# Side-chain changes in a minibinder against a DUF1444 family protein

The site on this DUF1444 family protein from Verrucomicrobiota sets nonpolar valines and exposed strand backbone among charged side chains, many of them arginines. The chemical problem is to cover such a surface while compensating the polar groups that lose contact with water.

Target sequence: MMIAQAEEPWRLLIEPSYEPHDAEWPIPGAERTVLVPARLVDGEISPLKRTEIKDMGVTRKDILAQAIPAASAILKELKPNYIRDANGVIAYAMIQSDSPLTASAVLAPEFPTMFDKKLGPDVIVAIPSRHVIYIFPKLSSISQDMAEEVILEYEASPYPVSRELFSFVNGRFVAVGRYR

Starting minibinder, 69 residues: VELRSGNDVLKAILSQIIDEIEEDAEDDGESPDTTAAKIAAAKIAVHNEAVDEGQISRDDEEFLAFLSQ

A model of the two together, with the target as the first chain:
Amino acid sequence: MMIAQAEEPWRLLIEPSYEPHDAEWPIPGAERTVLVPARLVDGEISPLKRTEIKDMGVTRKDILAQAIPAASAILKELKPNYIRDANGVIAYAMIQSDSPLTASAVLAPEFPTMFDKKLGPDVIVAIPSRHVIYIFPKLSSISQDMAEEVILEYEASPYPVSRELFSFVNGRFVAVGRYR
Amino acid sequence: VELRSGNDVLKAILSQIIDEIEEDAEDDGESPDTTAAKIAAAKIAVHNEAVDEGQISRDDEEFLAFLSQ
């Protein structure tokens, strides 16, 4: 068997729907946020066009076969910062990184359950920018309490993503609400 | 914060699963009978998981009507 240097360039970006994307895939329940298939070449990420995907004969399954393990690889390099309240109890987590694929880490199969011990079995996720993820306990009001801080990140970032709130339902990444 | 109803979230999930099954079927040249069986199984699986997780009751009329489409 020949050892091929297989090009594994396929990624998924999480993007605001108001940006012009030639190819985009829905996130269930999301009205303002989409997935965008992309190519990573020489450290540069560029969205794919529908004609490129068609001409290469690449399926959704082909892209996912690379993009999902790539999300797991990104997640392994990220370190959640856990923020405590006045009583010393962990209130929420935040991930911040310089990688343009930071937000895509939420697509990793490990992401939905990695916070179980510290935040409980269900989380609410906010992705105000490409580089910032907030993770809140679902059974807490903290996601509502943090609205202004999340919206400030969204508004200040040169790479905003979403004012929607996400969760994992039946193992799927879904939009469950939004900040006003 | 504006939250979506549990029914709307479950409908969105199932619609996406069905779309994925149909896209995969087209890519793979799958028979219509196999595709229909996968869709029927997905409806059962989503419904059972939602009930098991306490997201809806088994006799939720709105969701049952959606499943019958």

All structures and binding effects described here come from computation, not measurement. Each step changes the best design so far, called the reference, and is compared with it.

## The first helix and its neighbors

The first step changes binder Gln16 to Asn. In the first helix, Gln16 rests against target Pro28 and hydrogen-bonds to Arg172 and the Pro26 backbone. Predicted affinity improves, and Asn16 enters the reference. The shorter amide gives up only the Pro26 bond. Elsewhere, binder Glu2 gains a salt bridge to target Arg180, and binder Glu20 replaces Glu23 in pairing with target Arg60, so the benefit may be indirect.

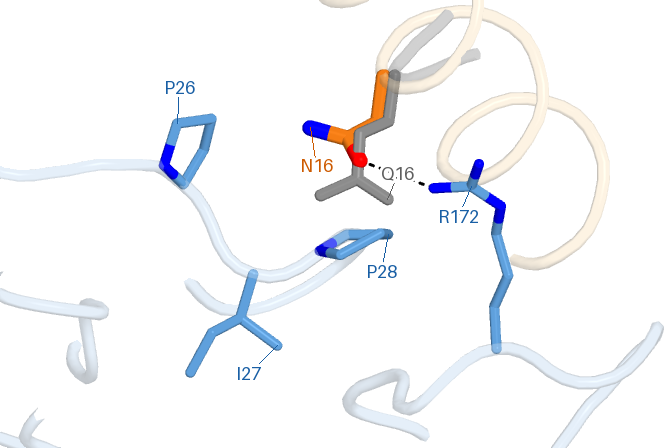
Gln16 to Asn near target Pro26, Pro28 and Arg172, with the old side chain gray, the new one orange and target residues blue. Throughout, dashed lines are the polar contacts of just the one model drawn; the text goes by what most predictions agree on, which may be fewer bonds.

Further along the helix, binder Asp24, which pairs with target Arg60 and touches Lys61, becomes Tyr. Following this change, the binder is expected to bind far less tightly. Tyr24 still meets Lys61, but the salt bridge is gone, suggesting that a bulky neutral ring is a poor substitute for a carboxylate at this basic patch.

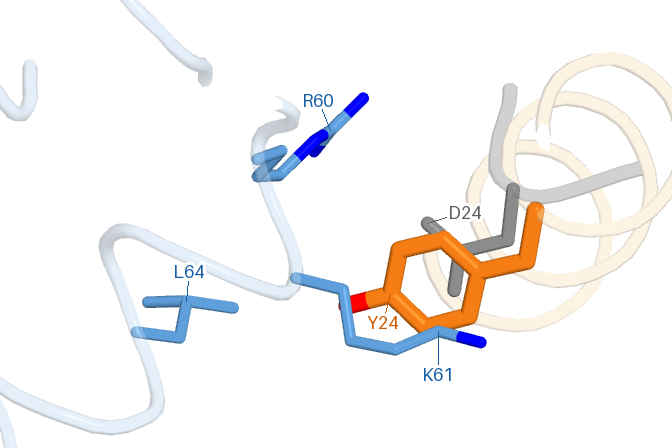
Asp24 to Tyr, with target Arg60, Lys61 and Leu64.

The next step changes binder Arg4 to Tyr, Glu20 to Arg and Gln55 to Arg. Arg4 pairs with target Glu31 and bonds to the Gly29 and Val176 backbones, Glu20 bridges Arg60 and Arg172, and Gln55 grazes Val169 and Asn170. The modelled consequence is worse binding. Tyr4 finds new contacts, including a hydrogen bond to target Glu164, but Arg20 and Arg55 lie near target Arg60 and Lys138, respectively. Charge repulsion is plausible, though no change is isolated.

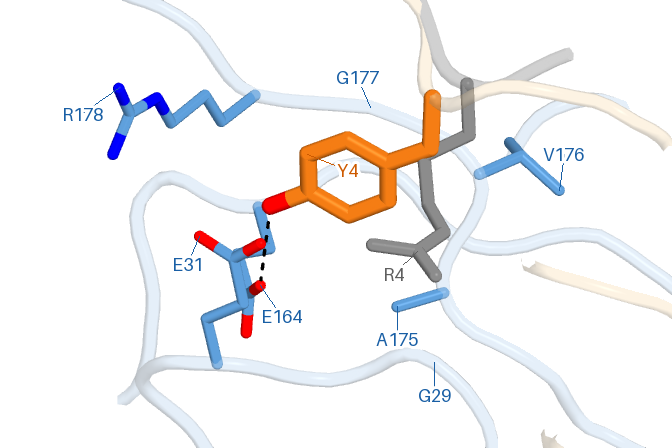
Arg4 to Tyr, with target Glu31, Glu164, Val176 and Arg178.

Binder Leu10, a first-helix residue in slight contact with target Val169 and Asn170, becomes His. The computed result is about level with the reference, which keeps Leu. His10 settles against Val169 as binder Val9 loses that contact, perhaps an even exchange.

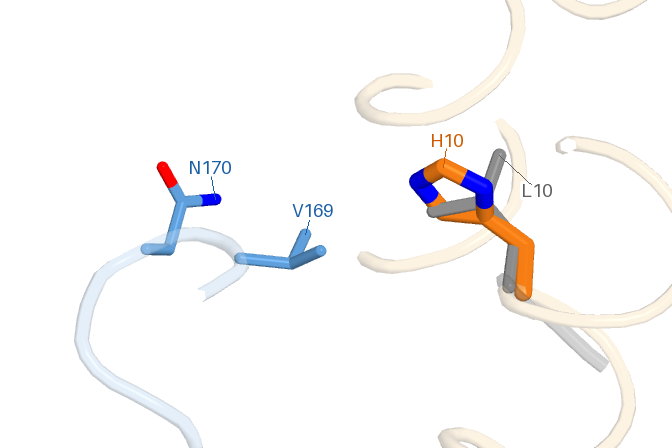
Leu10 to His, beside target Val169 and Asn170.

Binder Glu2 to Arg, Arg4 to Met and Glu20 to Lys are tried together. The original residues form salt bridges with the target: Glu2 with Arg178 and Arg180, Arg4 with Glu31, and Glu20 with Arg60 and Arg172. The prediction is that binding deteriorates sharply. No reliable bound arrangement emerges, so repulsion between the new cations and the target arginines remains an inference.

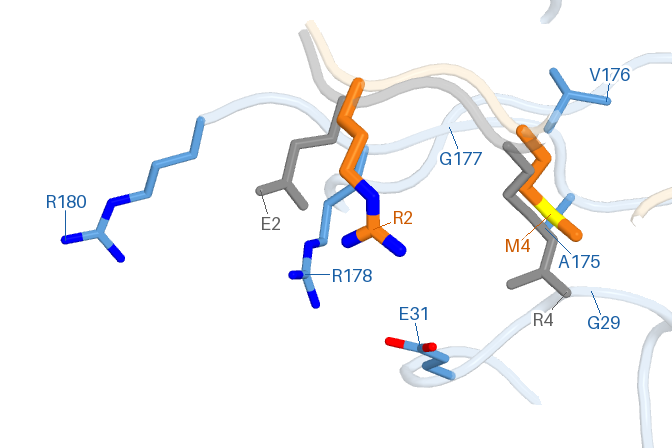
Arg4 to Met and Glu2 to Arg, with target Glu31, Val176, Arg178 and Arg180.

## The second helix and target Asn170

Binder Val46, which only brushes target Asn170, becomes Phe. With Phe present, modelled binding appears unaffected, and the reference stands. The ring makes equally little contact, so its extra surface apparently goes unused.

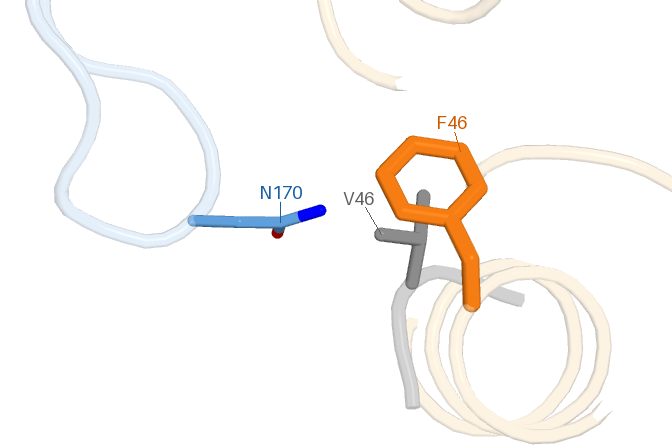
Val46 to Phe, near target Asn170.

Binder Glu49, which lies against the same target asparagine, becomes Ile. Predicted affinity is maintained, and the change is not kept. Ile49 preserves the contact, suggesting that charge matters little here.

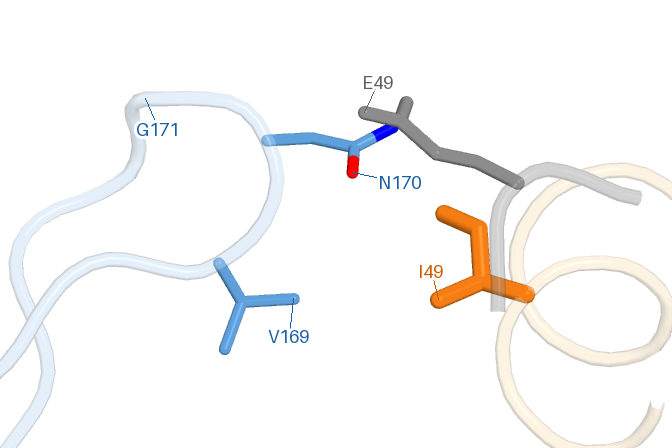
Glu49 to Ile, with target Val169, Asn170 and Gly171.

## The target strands and the residues facing them

One step combines binder Glu2 to Pro, Arg4 to Met and Leu10 to His. Besides their salt bridges, Glu2 and Arg4 make backbone hydrogen bonds to target Arg178 and Val176, respectively, while Leu10 skims Val169 and Asn170. After these changes, much weaker binding is expected. Met4 retains the Val176 bond, but both positions lose their salt bridges, and Pro2 scarcely reaches the target. Proline lacks a backbone NH and may disrupt the strand pairing, although its effect is not tested alone.

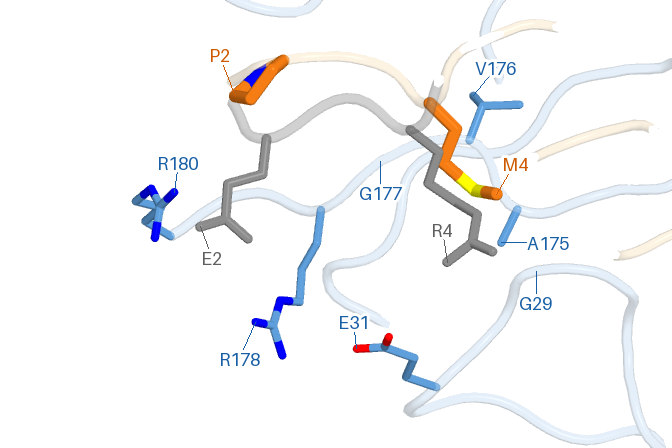
Arg4 to Met and Glu2 to Pro, with target Glu31, Val176, Arg178 and Arg180.

In the first helix, binder Ile13 changes to Asn, Glu23 to Asp and Asp24 to Glu. Ile13 sits on target Val169, Arg172 and Val174, while both acids contact Arg60. Binding worsens greatly in the prediction, and the binder cannot be placed with confidence. A polar amide may suit the valines poorly, and the altered reach of the acids could also contribute.

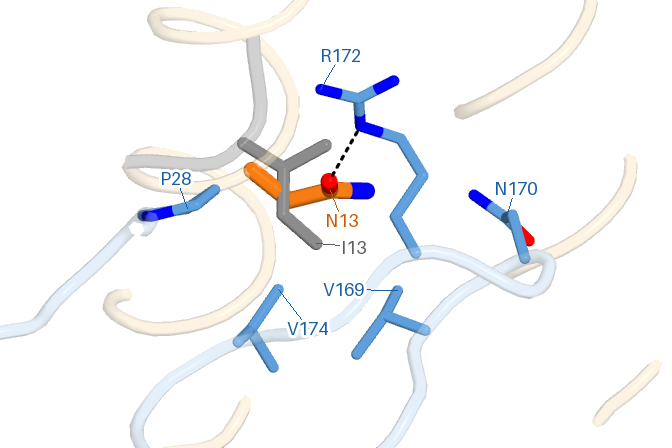
Ile13 to Asn, with target Val169, Arg172 and Val174.

Binder Ile13 to Asp comes next, with Asn16 to Asp and Glu53 to Ser. Ile13 covers the target valines, Asn16 contacts target Pro28 and Arg172, and Glu53 lightly meets Asn170. Computed binding is greatly weakened relative to the reference, again without a dependable complex. Burying a carboxylate against valines would be costly, which is one possible explanation.

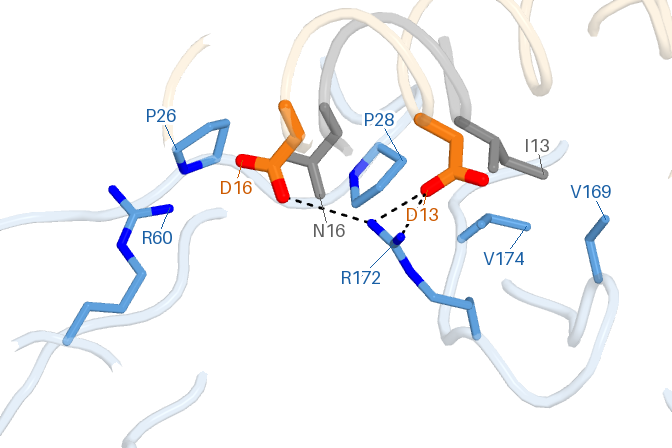
Ile13 to Asp and Asn16 to Asp, with target Pro28, Val169, Arg172 and Val174.

Another step changes binder Glu2 to Leu, Glu23 to Gln and Ala50 to Gln. Glu2 pairs with target Arg178 and Arg180, Glu23 leans on Arg60, and Ala50 grazes Asn170. Taken together, predicted binding deteriorates. Leu2 keeps the backbone bond and packing without the salt bridges, and neither glutamine holds a steady target contact. Removing two acids near a basic surface may be the cost, but the shares cannot be separated.

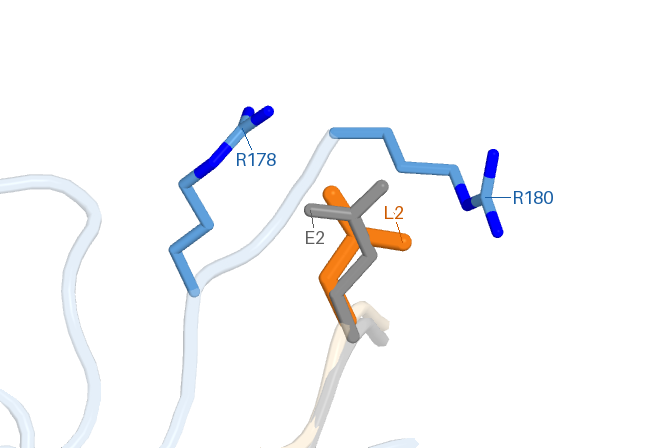
Glu2 to Leu, beside target Arg178 and Arg180.

Binder Arg4, which contacts target Gly29, Glu31 and Val176, becomes Leu. In its presence, computed binding appears about the same, and the reference keeps Arg. Leu4 loses the Glu31 salt bridge and Gly29 hydrogen bond but retains the packing and the Val176 backbone bond, which seem sufficient.

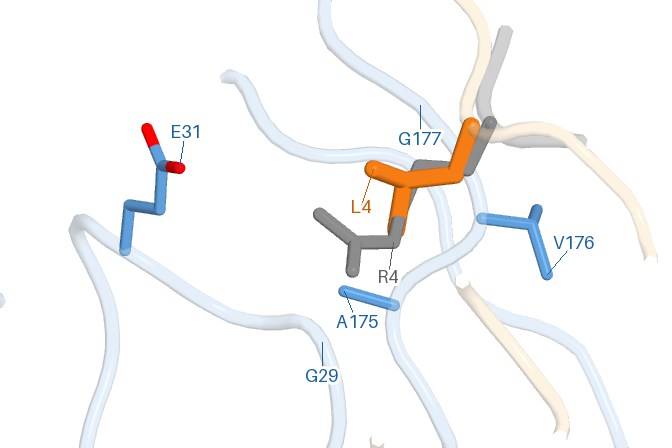
Arg4 to Leu, with target Gly29, Glu31 and Val176.

Its neighbor in the binder's N-terminal loop, Leu3, has only marginal contact with target Val176 and Gly177 and changes to Trp. Predicted affinity improves, and Trp3 is carried forward. The indole lies against target Ile124, Gln144, Leu165 and Val176, probably covering a largely nonpolar patch that leucine leaves open.

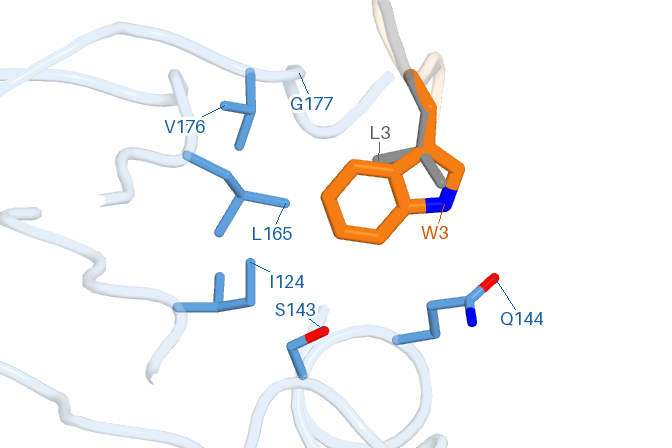
Leu3 to Trp, with target Ile124, Gln144, Leu165 and Val176.

## The N-terminal loop and the helical face

Binder Arg4 to Lys is combined with Asp19 to Leu and Glu53 to Asn. Arg4 engages target Gly29, Glu31 and Val176, whereas the two helical acids have no persistent target contact. Following these changes, tighter binding is expected, and all three join the reference. Lys4 keeps arginine's polar bonds and touches target Ala175, Leu19 brushes Pro26, and Asn53 hydrogen-bonds to Asn170. Any of these could contribute.

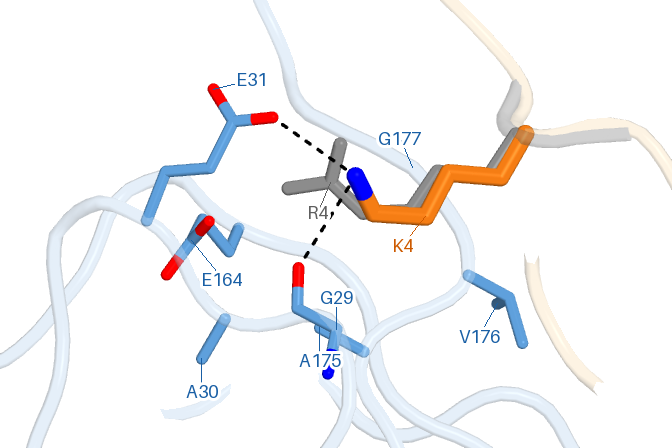
Arg4 to Lys, with target Gly29, Glu31, Ala175 and Val176.

Binder Lys4, now against target Gly29, Glu31, Ala175 and Val176, is changed back to Arg. Modelled binding holds, and the reference retains Lys. Arginine makes the same hydrogen bonds and salt bridge, so the preceding gain probably owes more to Leu19, Asn53 or both.

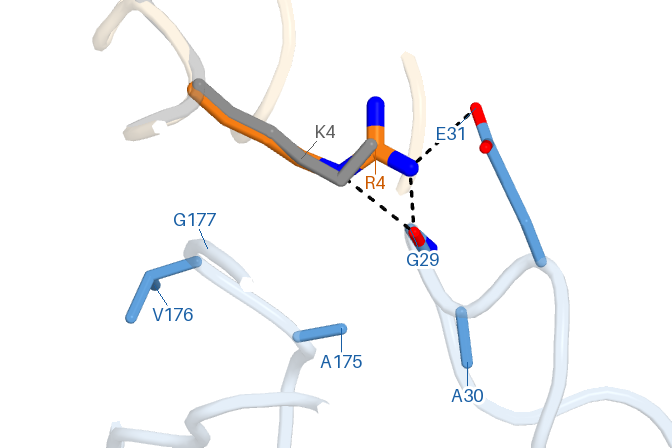
Lys4 to Arg, with target Gly29, Glu31 and Val176.

The next step changes binder Lys4 to Leu, Ala12 to Arg and Asp27 to Glu. Lys4 pairs with target Glu31, Ala12 rests on Pro28, and Asp27 meets Thr59 and the Arg60 backbone. Computed binding is weakened relative to the reference. Arg12 takes over the Glu31 salt bridge, and Glu27 keeps the aspartate's contacts, so the contacts do not readily explain the loss. The earlier tolerance of Leu4 points tentatively to the other changes or to the combination.

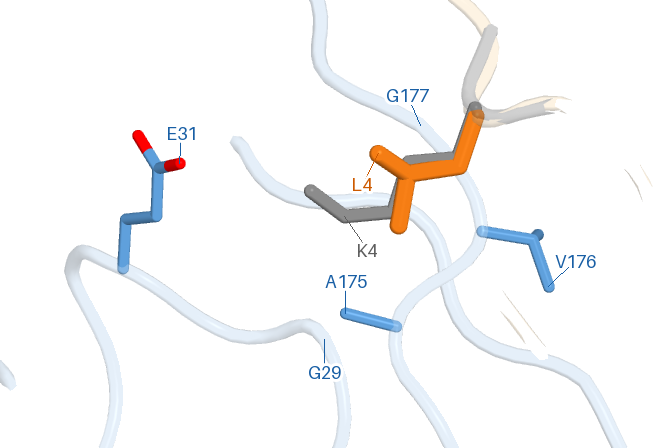
Lys4 to Leu, with target Gly29, Glu31 and Val176.

Binder Glu2, salt-bridged to target Arg178 and Arg180, becomes Tyr. Predicted binding holds steady, and Glu stays in the reference. Tyr2 keeps only the backbone bond to Arg178, suggesting that these salt bridges are dispensable, at least in this design.

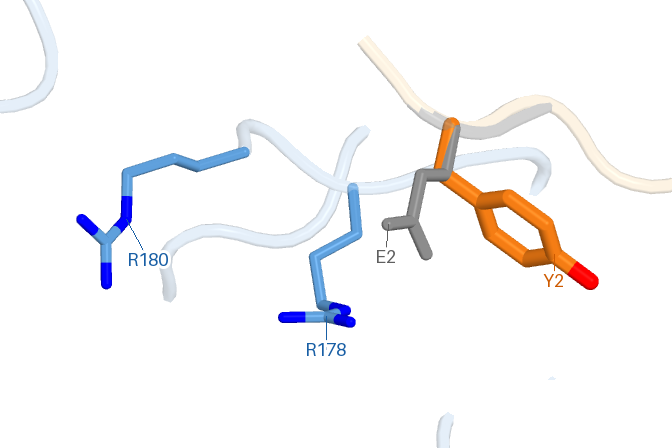
Glu2 to Tyr, beside target Arg178 and Arg180.

Binder Ile13, seated on target Val169 and Arg172, becomes Trp. With this change, modelled binding appears greatly diminished. Trp13 touches both residues and Asn170, but binder Val9 leaves target Val169, and binder Asp27 loses its bond to the target Arg60 backbone. The large ring may shift the helix out of its seat.

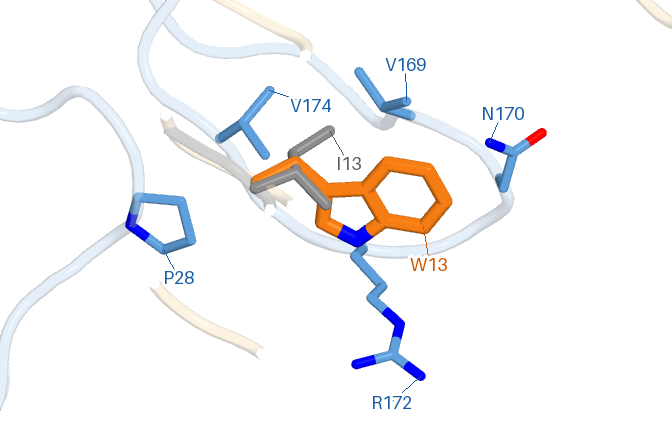
Ile13 to Trp, with target Val169, Asn170, Arg172 and Val174.

## The interface as a whole

The best design carries Leu3 to Trp, Arg4 to Lys, Gln16 to Asn, Asp19 to Leu and Glu53 to Asn. It is predicted to bind far better than the start, with a confidently modelled interface.

Final sequence: VEWKSGNDVLKAILSNIILEIEEDAEDDGESPDTTAAKIAAAKIAVHNEAVDNGQISRDDEEFLAFLSQ

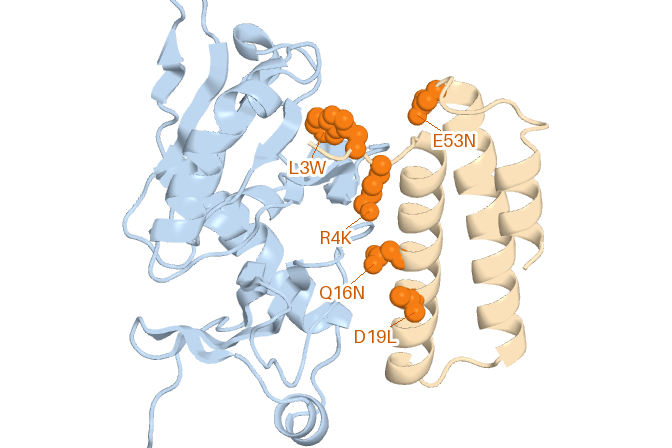
The final complex, with the target pale blue, the binder pale orange and side chains that differ from the start as orange spheres.

The predictions favor a binder whose positions 2 and 4 pair through their backbones with target Arg178 and Val176. The side chains there have some latitude: Glu or Tyr at 2, and Lys, Arg or Leu at 4. Between them, a large aromatic at position 3 is favored for the patch around target Ile124 and Leu165.

On the first helix, they favor a medium-sized hydrophobic residue at 13, Asn over Gln at 16, and acids at 20 and 24 facing target Arg60, with Glu20 also reaching Arg172. Binder Leu19 and Asn53 are supported only jointly, while the single changes tried at 10, 46 and 49 offer no predicted gain.

The clearest things to avoid are Trp at 13 and Tyr in place of Asp24. Polar residues at 13, proline at 2 and positive charges facing the target's basic residues also look unfavorable, although that evidence comes from combined changes.